Substitutions in a nanobody directed at a bacterial tautomerase-like protein

The target is a bacterial 4-oxalocrotonate tautomerase-like domain-containing protein.

Target sequence: MPILNVKVSAQRSAEMTQKISTTLLELTARILGKDPKVTAIAIDYVDPQDWVVGGQTLAAQGKNSVYFDIKVTDETNTKAEKAQYIAEAFTAFAELLGNLHEESYIYVQDVRATAYGYGGKTQEYRYQHA

Starting nanobody, numbered sequentially along the chain: QVQLVQSGGGLVQAGGSLRLSCAASVRNFLLFSMGWYRQAPGKQRELVADINLLDKIKYADSGKGRFTISRDNAKNTVYLQMNRLKPEDTAVYYCHALNRLLGGEEAWGQGTQVTVSS

Predicted starting complex, target first:
Amino acid sequence: MPILNVKVSAQRSAEMTQKISTTLLELTARILGKDPKVTAIAIDYVDPQDWVVGGQTLAAQGKNSVYFDIKVTDETNTKAEKAQYIAEAFTAFAELLGNLHEESYIYVQDVRATAYGYGGKTQEYRYQHA
Amino acid sequence: QVQLVQSGGGLVQAGGSLRLSCAASVRNFLLFSMGWYRQAPGKQRELVADINLLDKIKYADSGKGRFTISRDNAKNTVYLQMNRLKPEDTAVYYCHALNRLLGGEEAWGQGTQVTVSS
């Protein structure tokens, strides 16, 4: 059920979208146990001249960065799973982007089953009617 | 399991050209670094050319300026164009595939003989 929001400094391309989505679907399924058929990924490509880290643009530094926010249903993942996911996702973005800035952020947000869902139904509804 | 099928190669006169092809049997070809290595009798396998998932290319000095690596992601295929071939280019050429993501995958092609006659 997760929604993945990705901002990257890379140049927009269908190939980059495919590389990122393929990688994140695998990590999300293997580490967090989420069904790829209901995992949604939205990718924003941000101009490096508009992305500032440590007071300088990424363009000026010759580096890339990522901001990755994933929402998961609360109580469905352990802290160990989240730590592994953050570590492996960071390593994957380093390979996918090259010259990855250390100050690239990955955020795993637990959300309440009663306040989160897809297809017009909460996760609580889907749990009760499974 | 990655499977690599090579084609091209054969016998050619010095100064001639050959194009090697390597088709990969994978779903995630875009995530692979692809390369060409060669091995002459009694020698270690050596890098010829490599193209990574970011399309950055590395050439060994021995073929630099004469050899061109390229990839066609729609066909899951990597190519090595070899021009102005010399007898010292005679070797078995191997396609190499490496995916450092997703637990890692590595494969080698079956090899193709390139023979350059004087």
């Amino acid at each position: 059920m997760p929604i993945l929001n990705v901002k990257v400094s890379a140049q927009r391309s269908a190939e980059m979208t495919q590389k990122i989505s393929t990688t994140l679907l695998e990590l999300t399924a293997r580490i967090l146990g989420k069904d790829p058929k209901v995992t949604a990924i939205a990718i924003d490509y941000v101009d490096p001249q508009d992305w500032v880290v440590g007071g300088q643009t990424l363009a000026a530094q010759g580096k890339n960065s990522v901001y990755f926010d994933i929402k998961v249903t609360d109580e469905t993942n352990t802290k160990a799973e989240k730590a592994q996911y953050i570590a492996e996702a960071f390593t994957a973005f380093a390979e996918l982007l090259g010259n990855l800035h250390e100050e690239s952020y990955i955020y795993v947000q637990d959300v309440r089953a009663t306040a989160y869902g897809y297809g017009g139904k909460t996760q609580e509804y889907r749990y009760q009617h499974a | 399991q990655v499977q690599l099928v090579q084609s091209g190669g054969g016998l050619v006169q010095a100064g001639g050209s050959l194009r090697l092809s390597c088709a990969a049997s994978v779903r995630n070809f875009l995530l692979f670094s692809m390369g060409w290595y060669r091995q002459a009798p009694g020698k270690q396998r050596e890098l010829v050319a490599d193209i990574n998932l970011l399309d950055k290319i590395k050439y060994a000095d021995s073929g630099k300026g004469r050899f061109t690596i390229s990839r066609d992601n729609a066909k899951n295929t990597v190519y090595l164009q070899m021009n102005r071939l010399k007898p010292e280019d005679t070797a078995v050429y191997y396609c190499h595939a490496l995916n450092r993501l997703l637990g890692g995958e590595e494969a080698w092609g079956q090899g193709t003989q390139v023979t350059v006659s004087s």

All structures and outcomes described here are computed predictions, not laboratory measurements.

Trial 1. L54N replaces a CDR2 leucine that packs against target Leu96. Predicted affinity increases, and the variant becomes the incumbent. Asn54 hydrogen-bonds to the backbone of target Glu95 and Leu96. These residues lie near the end of a helix, where free backbone carbonyls probably offer partners to an amide side chain.

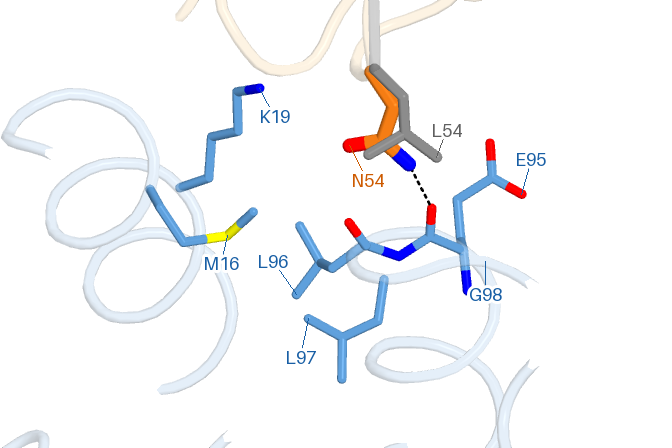
L54N near target Glu95 and Leu96, with the old side chain in gray, the new one in orange and target residues in blue. Each close-up shows one of several predicted models, with close polar atoms joined by dashes; a bond that most other predictions lack is treated as absent in the text.

Trial 2. N28P+L30F+L101Q alters CDR1 and CDR3. Binder Asn28 grazes target Thr22, Leu30 rests on target Glu15, Gln18 and Lys19, and Leu101 lies against target Ala92, Glu95 and Leu96. Predicted binding is much weaker, and no reliable placement emerges. Disturbing two packing leucines could be responsible, as could a proline constraining the loop.

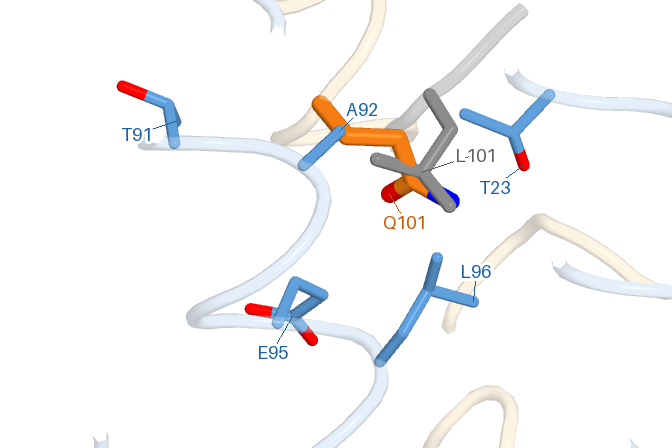
L101Q with target Thr23, Ala92, Glu95 and Leu96.

Trial 3. L31G removes a CDR1 side chain that contacts target Lys19 and Thr22. Computed binding goes down sharply, leaving the nanobody's position uncertain. Glycine cannot cover the hydrocarbon portion of the lysine and also loosens the backbone, and either effect may contribute.

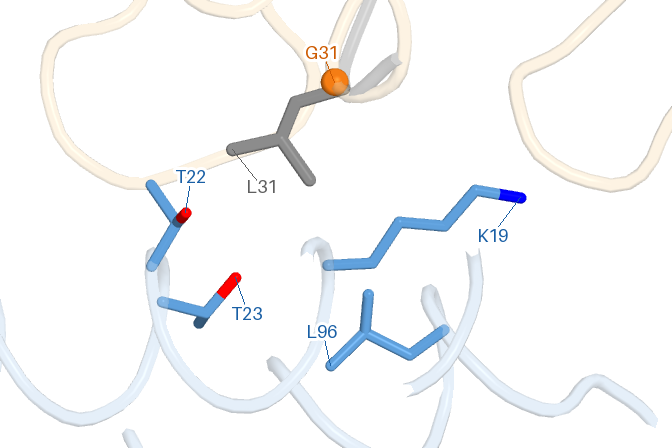
L31G superimposed on the earlier design's pose, with target Lys19 and Thr22.

Trial 4. L30M+N54A+L102N changes one residue in each CDR. Binder Leu30 contacts target Glu15, Gln18 and Lys19, Asn54 bonds to the target backbone at Glu95 and Leu96, and Leu102 leans on target Glu26. The variant ranks far worse and has no dependable binding geometry. Alanine cannot make the side-chain hydrogen bonds, but their loss cannot be separated from the two leucine replacements.

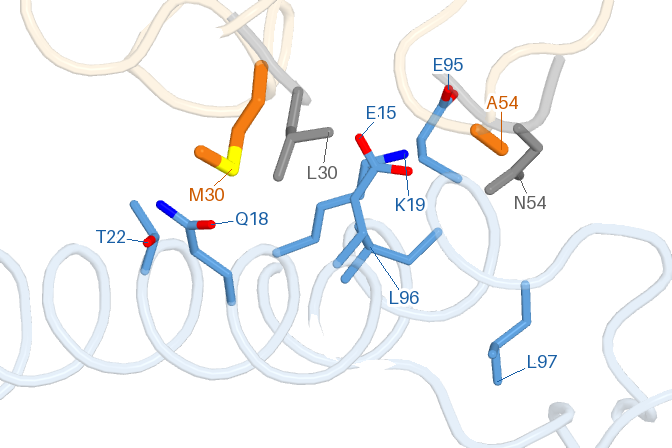
L30M and N54A with target Glu15, Gln18, Lys19, Glu95 and Leu96.

Trial 5. L30R+L53V+R100E involves binder Leu30, which sits on target Glu15, Gln18 and Lys19, and two residues that meet target Glu95. Binder Leu53 packs against that glutamate while making a backbone hydrogen bond to target Lys19, and binder Arg100 forms a salt bridge with it. Predicted affinity decreases greatly, and the complex is poorly defined. Repulsion is plausible, since the substitutions would put an acid beside target Glu95 and a base beside target Lys19.

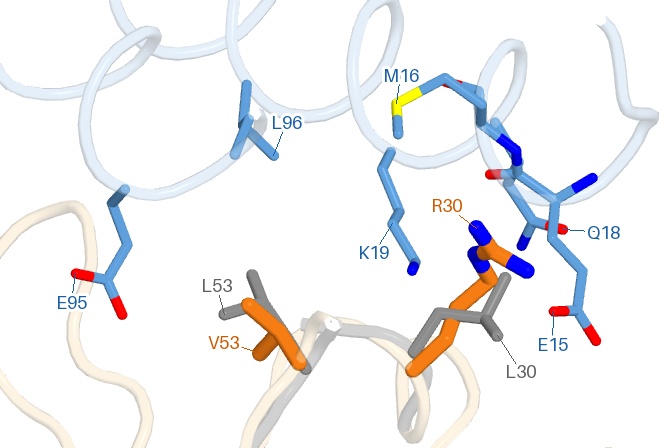
L30R and L53V overlaid on the earlier pose, with target Glu15, Lys19 and Glu95.

Trial 6. L31H+N54T exchanges the binder leucine on target Lys19 and Thr22, along with the asparagine bonded to the target backbone at Glu95 and Leu96. The pair comes out far behind in the prediction, without a trustworthy pose. A polar ring may substitute poorly for leucine, and threonine may lack asparagine's reach.

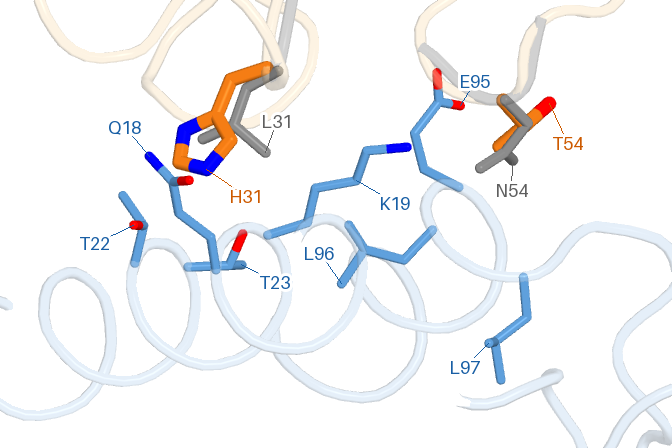
L31H and N54T laid onto the earlier pose, with target Lys19, Thr22, Glu95 and Leu96.

Trial 7. N54I+N99Q replaces binder Asn54, with its bonds to the backbone of target Glu95 and Leu96, and Asn99, a CDR3 residue with no persistent target contact. Predicted binding is stronger, so both substitutions enter the incumbent. Binder Ile54 only brushes target Lys19 and the stretch from Glu95 to Gly98, and Gln99 makes no lasting contact. These contacts do not explain the gain, but the hydrogen bonds from position 54 appear dispensable.

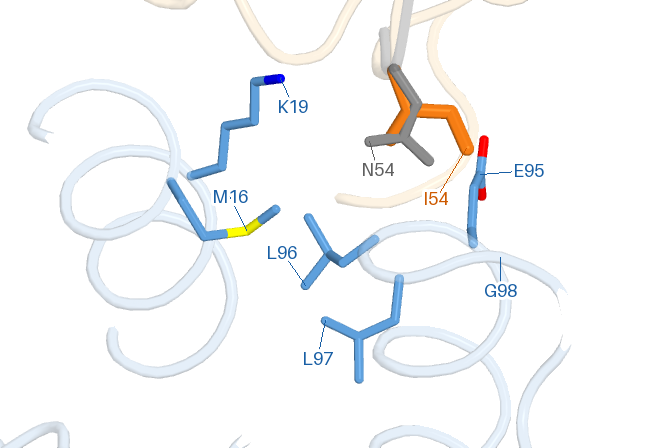
N54I with target Lys19 and Glu95 through Gly98.

Trial 8. L31F puts an aromatic ring in place of the binder leucine that meets target Lys19 and Thr22. Computed binding goes down. Phe31 keeps both contacts, and binder Leu102 additionally reaches target Thr22. Since contacts are retained, the cost may lie in how a broad, rigid ring fits against the helix.

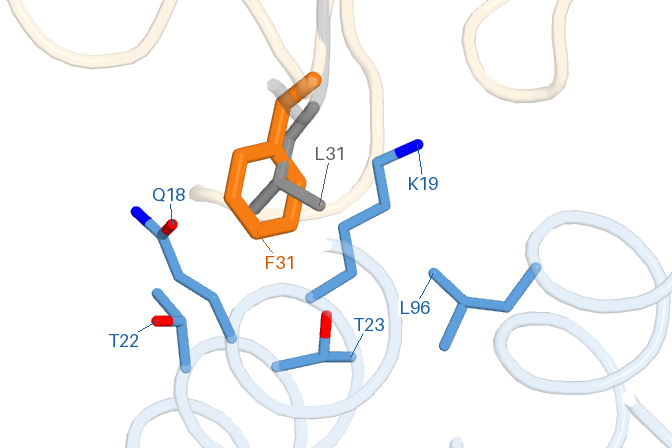
L31F with target Lys19, Thr22 and Thr23.

Trial 9. I54N+E105Q changes binder Ile54, lightly in touch with target Lys19 and Glu95 through Gly98, and Glu105, a CDR3 residue without a stable target contact. Predicted affinity is essentially unchanged, and the incumbent stays. Asn54 bonds to the backbone of target Leu96, while Gln105 remains unengaged. Binder Asp55 now lies near the like-charged target Glu15, possibly offsetting the new bond.

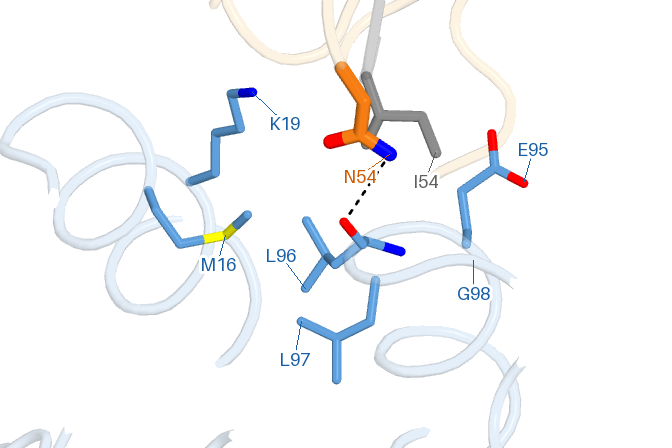
I54N with target Lys19, Glu95 and Leu96.

Trial 10. L30F+I54V+L102H replaces binder Leu30, on target Glu15, Gln18 and Lys19, Ile54, loosely near the target's Leu96 region, and Leu102, on target Glu26. The combination ranks much worse and cannot be placed with confidence. Rings may fit poorly at the two leucine sites, although no single substitution can be blamed.

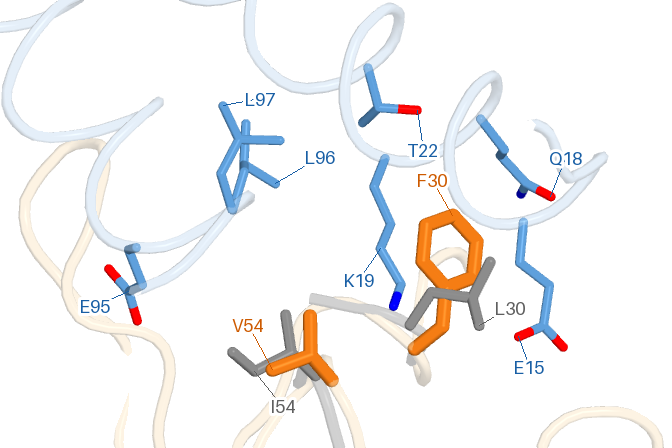
L30F and I54V superimposed on the earlier pose, with target Glu15, Gln18, Lys19 and Leu96.

Trial 11. N28S+I54V shortens two lightly engaged binder residues, Asn28 at target Thr22 and Ile54 at target Lys19 and Glu95 through Gly98. Predicted binding is far weaker. Ser28 still skims target Thr22 and Val54 settles on target Leu96, but binder Leu53 no longer packs against target Glu95. A shift in CDR2 may contribute, though these modest changes hardly account for so large a drop.

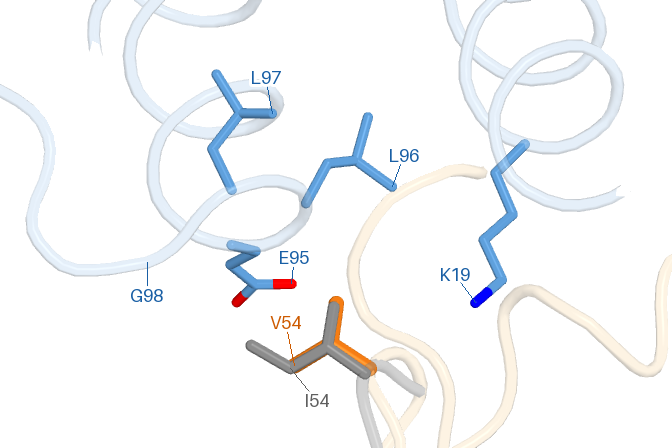
I54V with target Lys19, Glu95 and Leu96.

Trial 12. N28T alters only the binder asparagine that grazes target Thr22. Predicted affinity decreases. Thr28 makes the same marginal contact, while binder Leu30 loses its packing on target Glu15. This suggests that Asn28 helps shape CDR1 and position its neighbors.

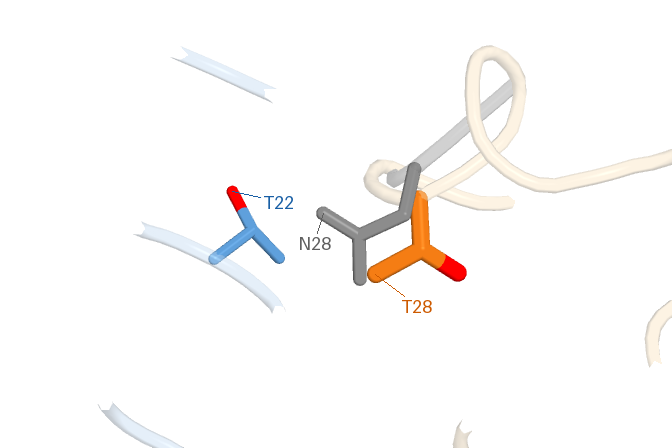
N28T beside target Thr22.

Trial 13. L30Q+L101H+L102Y replaces three binder leucines. Leu30 covers target Glu15, Gln18 and Lys19, Leu101 touches target Thr23, Ala92, Glu95 and Leu96, and Leu102 meets target Glu26. Computed binding goes down steeply, and no convincing arrangement is found. The more polar side chains probably cannot reproduce the leucines' combined nonpolar packing.

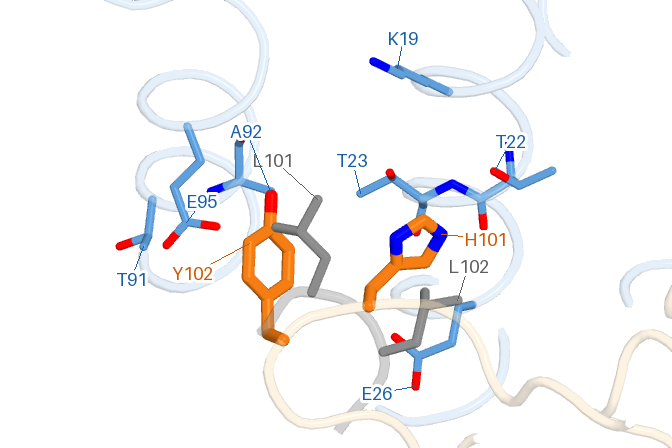
L101H and L102Y with target Thr23, Glu26, Ala92 and Glu95.

Trial 14. L30K+I54T+L101Y changes binder Leu30, on target Glu15, Gln18 and Lys19, the loosely engaged Ile54 near target Leu96, and Leu101, which bridges target Thr23 and the helix bearing Ala92, Glu95 and Leu96. The variant falls far behind in the prediction, with its orientation unresolved. Tyrosine may be too large for the space between the helices, and the new lysine may be repelled by target Lys19.

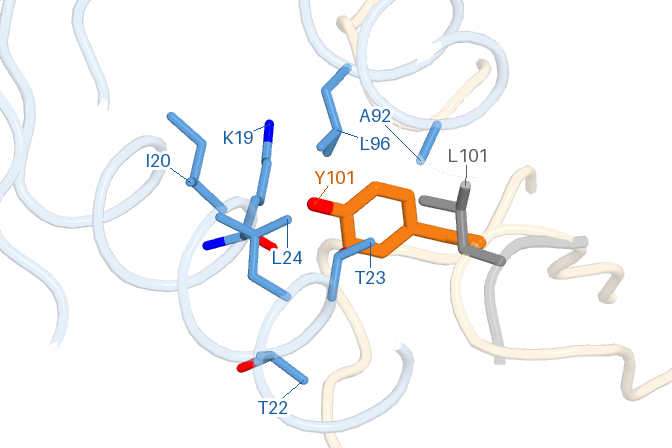
L101Y overlaid on the earlier pose, with target Lys19, Thr23, Ala92 and Leu96.

Trial 15. L31M+N52S+I54N alters binder Leu31, on target Lys19 and Thr22, Asn52, a CDR2 residue with no sustained target contact, and Ile54, which brushes target Lys19 and Glu95 through Gly98. Predicted affinity increases, and all three are carried forward. Met31 retains both contacts, Ser52 stays unengaged, and Asn54 packs against target Leu97. Binder Leu53 gains packing on target Leu96, and salt bridges form from binder Asp55 to target Lys19 and from binder Arg100 to target Glu95. The loops may seat more favorably as a group, but no one substitution can be credited.

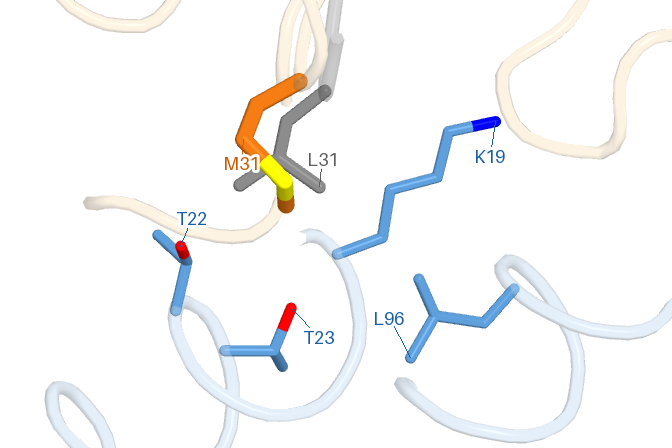
L31M with target Lys19, Thr22 and Thr23.

Trial 16. N54F replaces the binder asparagine resting on target Leu97. The variant ranks far worse, and its pose is unreliable. Because both asparagine and isoleucine are accommodated here, the ring's bulk is a likelier cause than its nonpolar character.

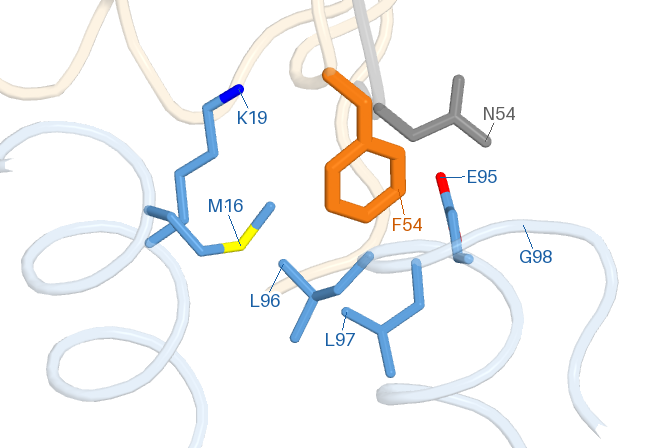
N54F laid onto the earlier pose, with target Lys19, Leu96 and Leu97.

Trial 17. M31D+D55W+R100H changes binder Met31, on target Lys19 and Thr22, and two charged residues. Binder Asp55 pairs with target Lys19 while lying near target Glu15, and binder Arg100 pairs with target Glu95. Predicted binding is much weaker, with no well-defined complex. Giving up two salt bridges and a nonpolar contact together probably outweighs any relief of repulsion near target Glu15.

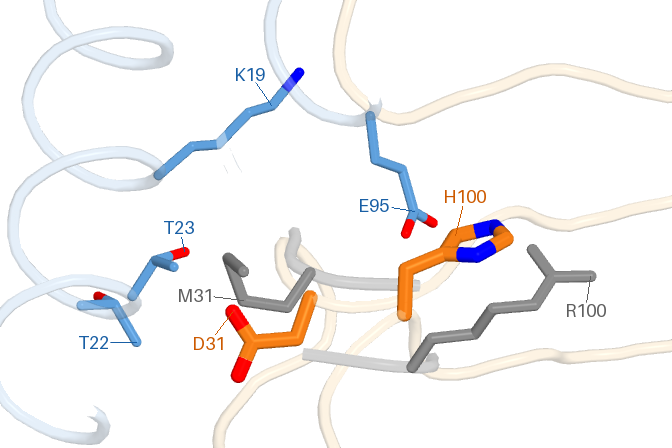
M31D and R100H superimposed on the earlier pose, with target Lys19, Thr22 and Glu95.

Trial 18. L30Y replaces the binder leucine lying across target Glu15, Gln18 and Lys19. Computed binding goes down by a large margin. Tyr30 keeps the contacts with Gln18 and Lys19 and hydrogen-bonds to target Thr22, but leaves Glu15. Binder Asn54 trades packing on target Leu97 for a bond to the backbone of target Glu95. Binder Met31 loses target Thr22, and binder Asp55 loses its salt bridge. The larger ring seems to displace neighboring contacts worth more than the new hydrogen bonds.

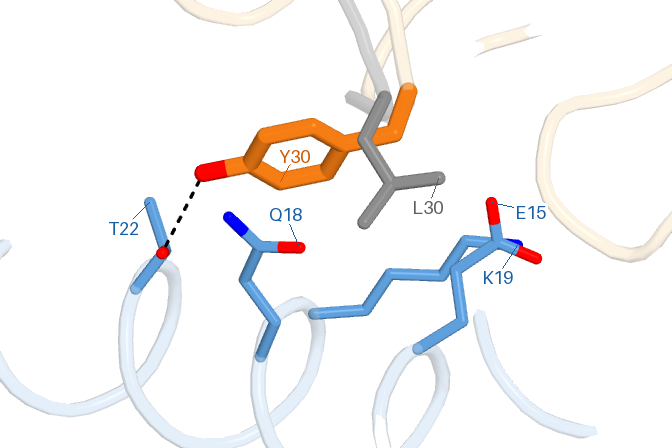
L30Y with target Glu15, Gln18, Lys19 and Thr22.

The best design overall comes from trial 15 and carries L31M+N52S+L54N+N99Q relative to the start. It ranks far better than the starting nanobody, and its predicted interface is of moderate confidence.

Final sequence: QVQLVQSGGGLVQAGGSLRLSCAASVRNFLMFSMGWYRQAPGKQRELVADISLNDKIKYADSGKGRFTISRDNAKNTVYLQMNRLKPEDTAVYYCHALQRLLGGEEAWGQGTQVTVSS

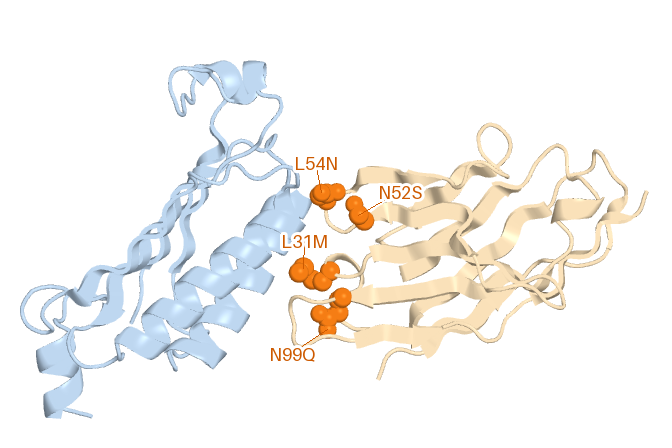
The final complex, with the target in pale blue, the binder in pale orange and side chains that differ from the start as orange spheres.

Against this target, the predictions favor medium-sized nonpolar side chains laid across two helices. Binder position 30 suits leucine, on target Glu15, Gln18 and Lys19, and position 31 suits methionine or leucine, on target Lys19 and Thr22. Binder Leu53 and Leu101 cover target Glu95 and Leu96, while Leu102 reaches target Thr22 and Glu26. These three leucines are changed only in combinations, so their individual importance is less certain.

Around this core, the favored design pairs binder Asp55 with target Lys19 and binder Arg100 with target Glu95. It also hydrogen-bonds to target Lys19 through the backbone at binder Leu53, and to target Glu15 through framework Asn73. Binder position 54 accepts asparagine or isoleucine, and Asn28 is worth keeping despite its marginal contact. The predictions disfavor aromatic rings at binder positions 30, 31 and 54, glycine at 31, and combinations that replace several packing leucines or remove the salt bridges.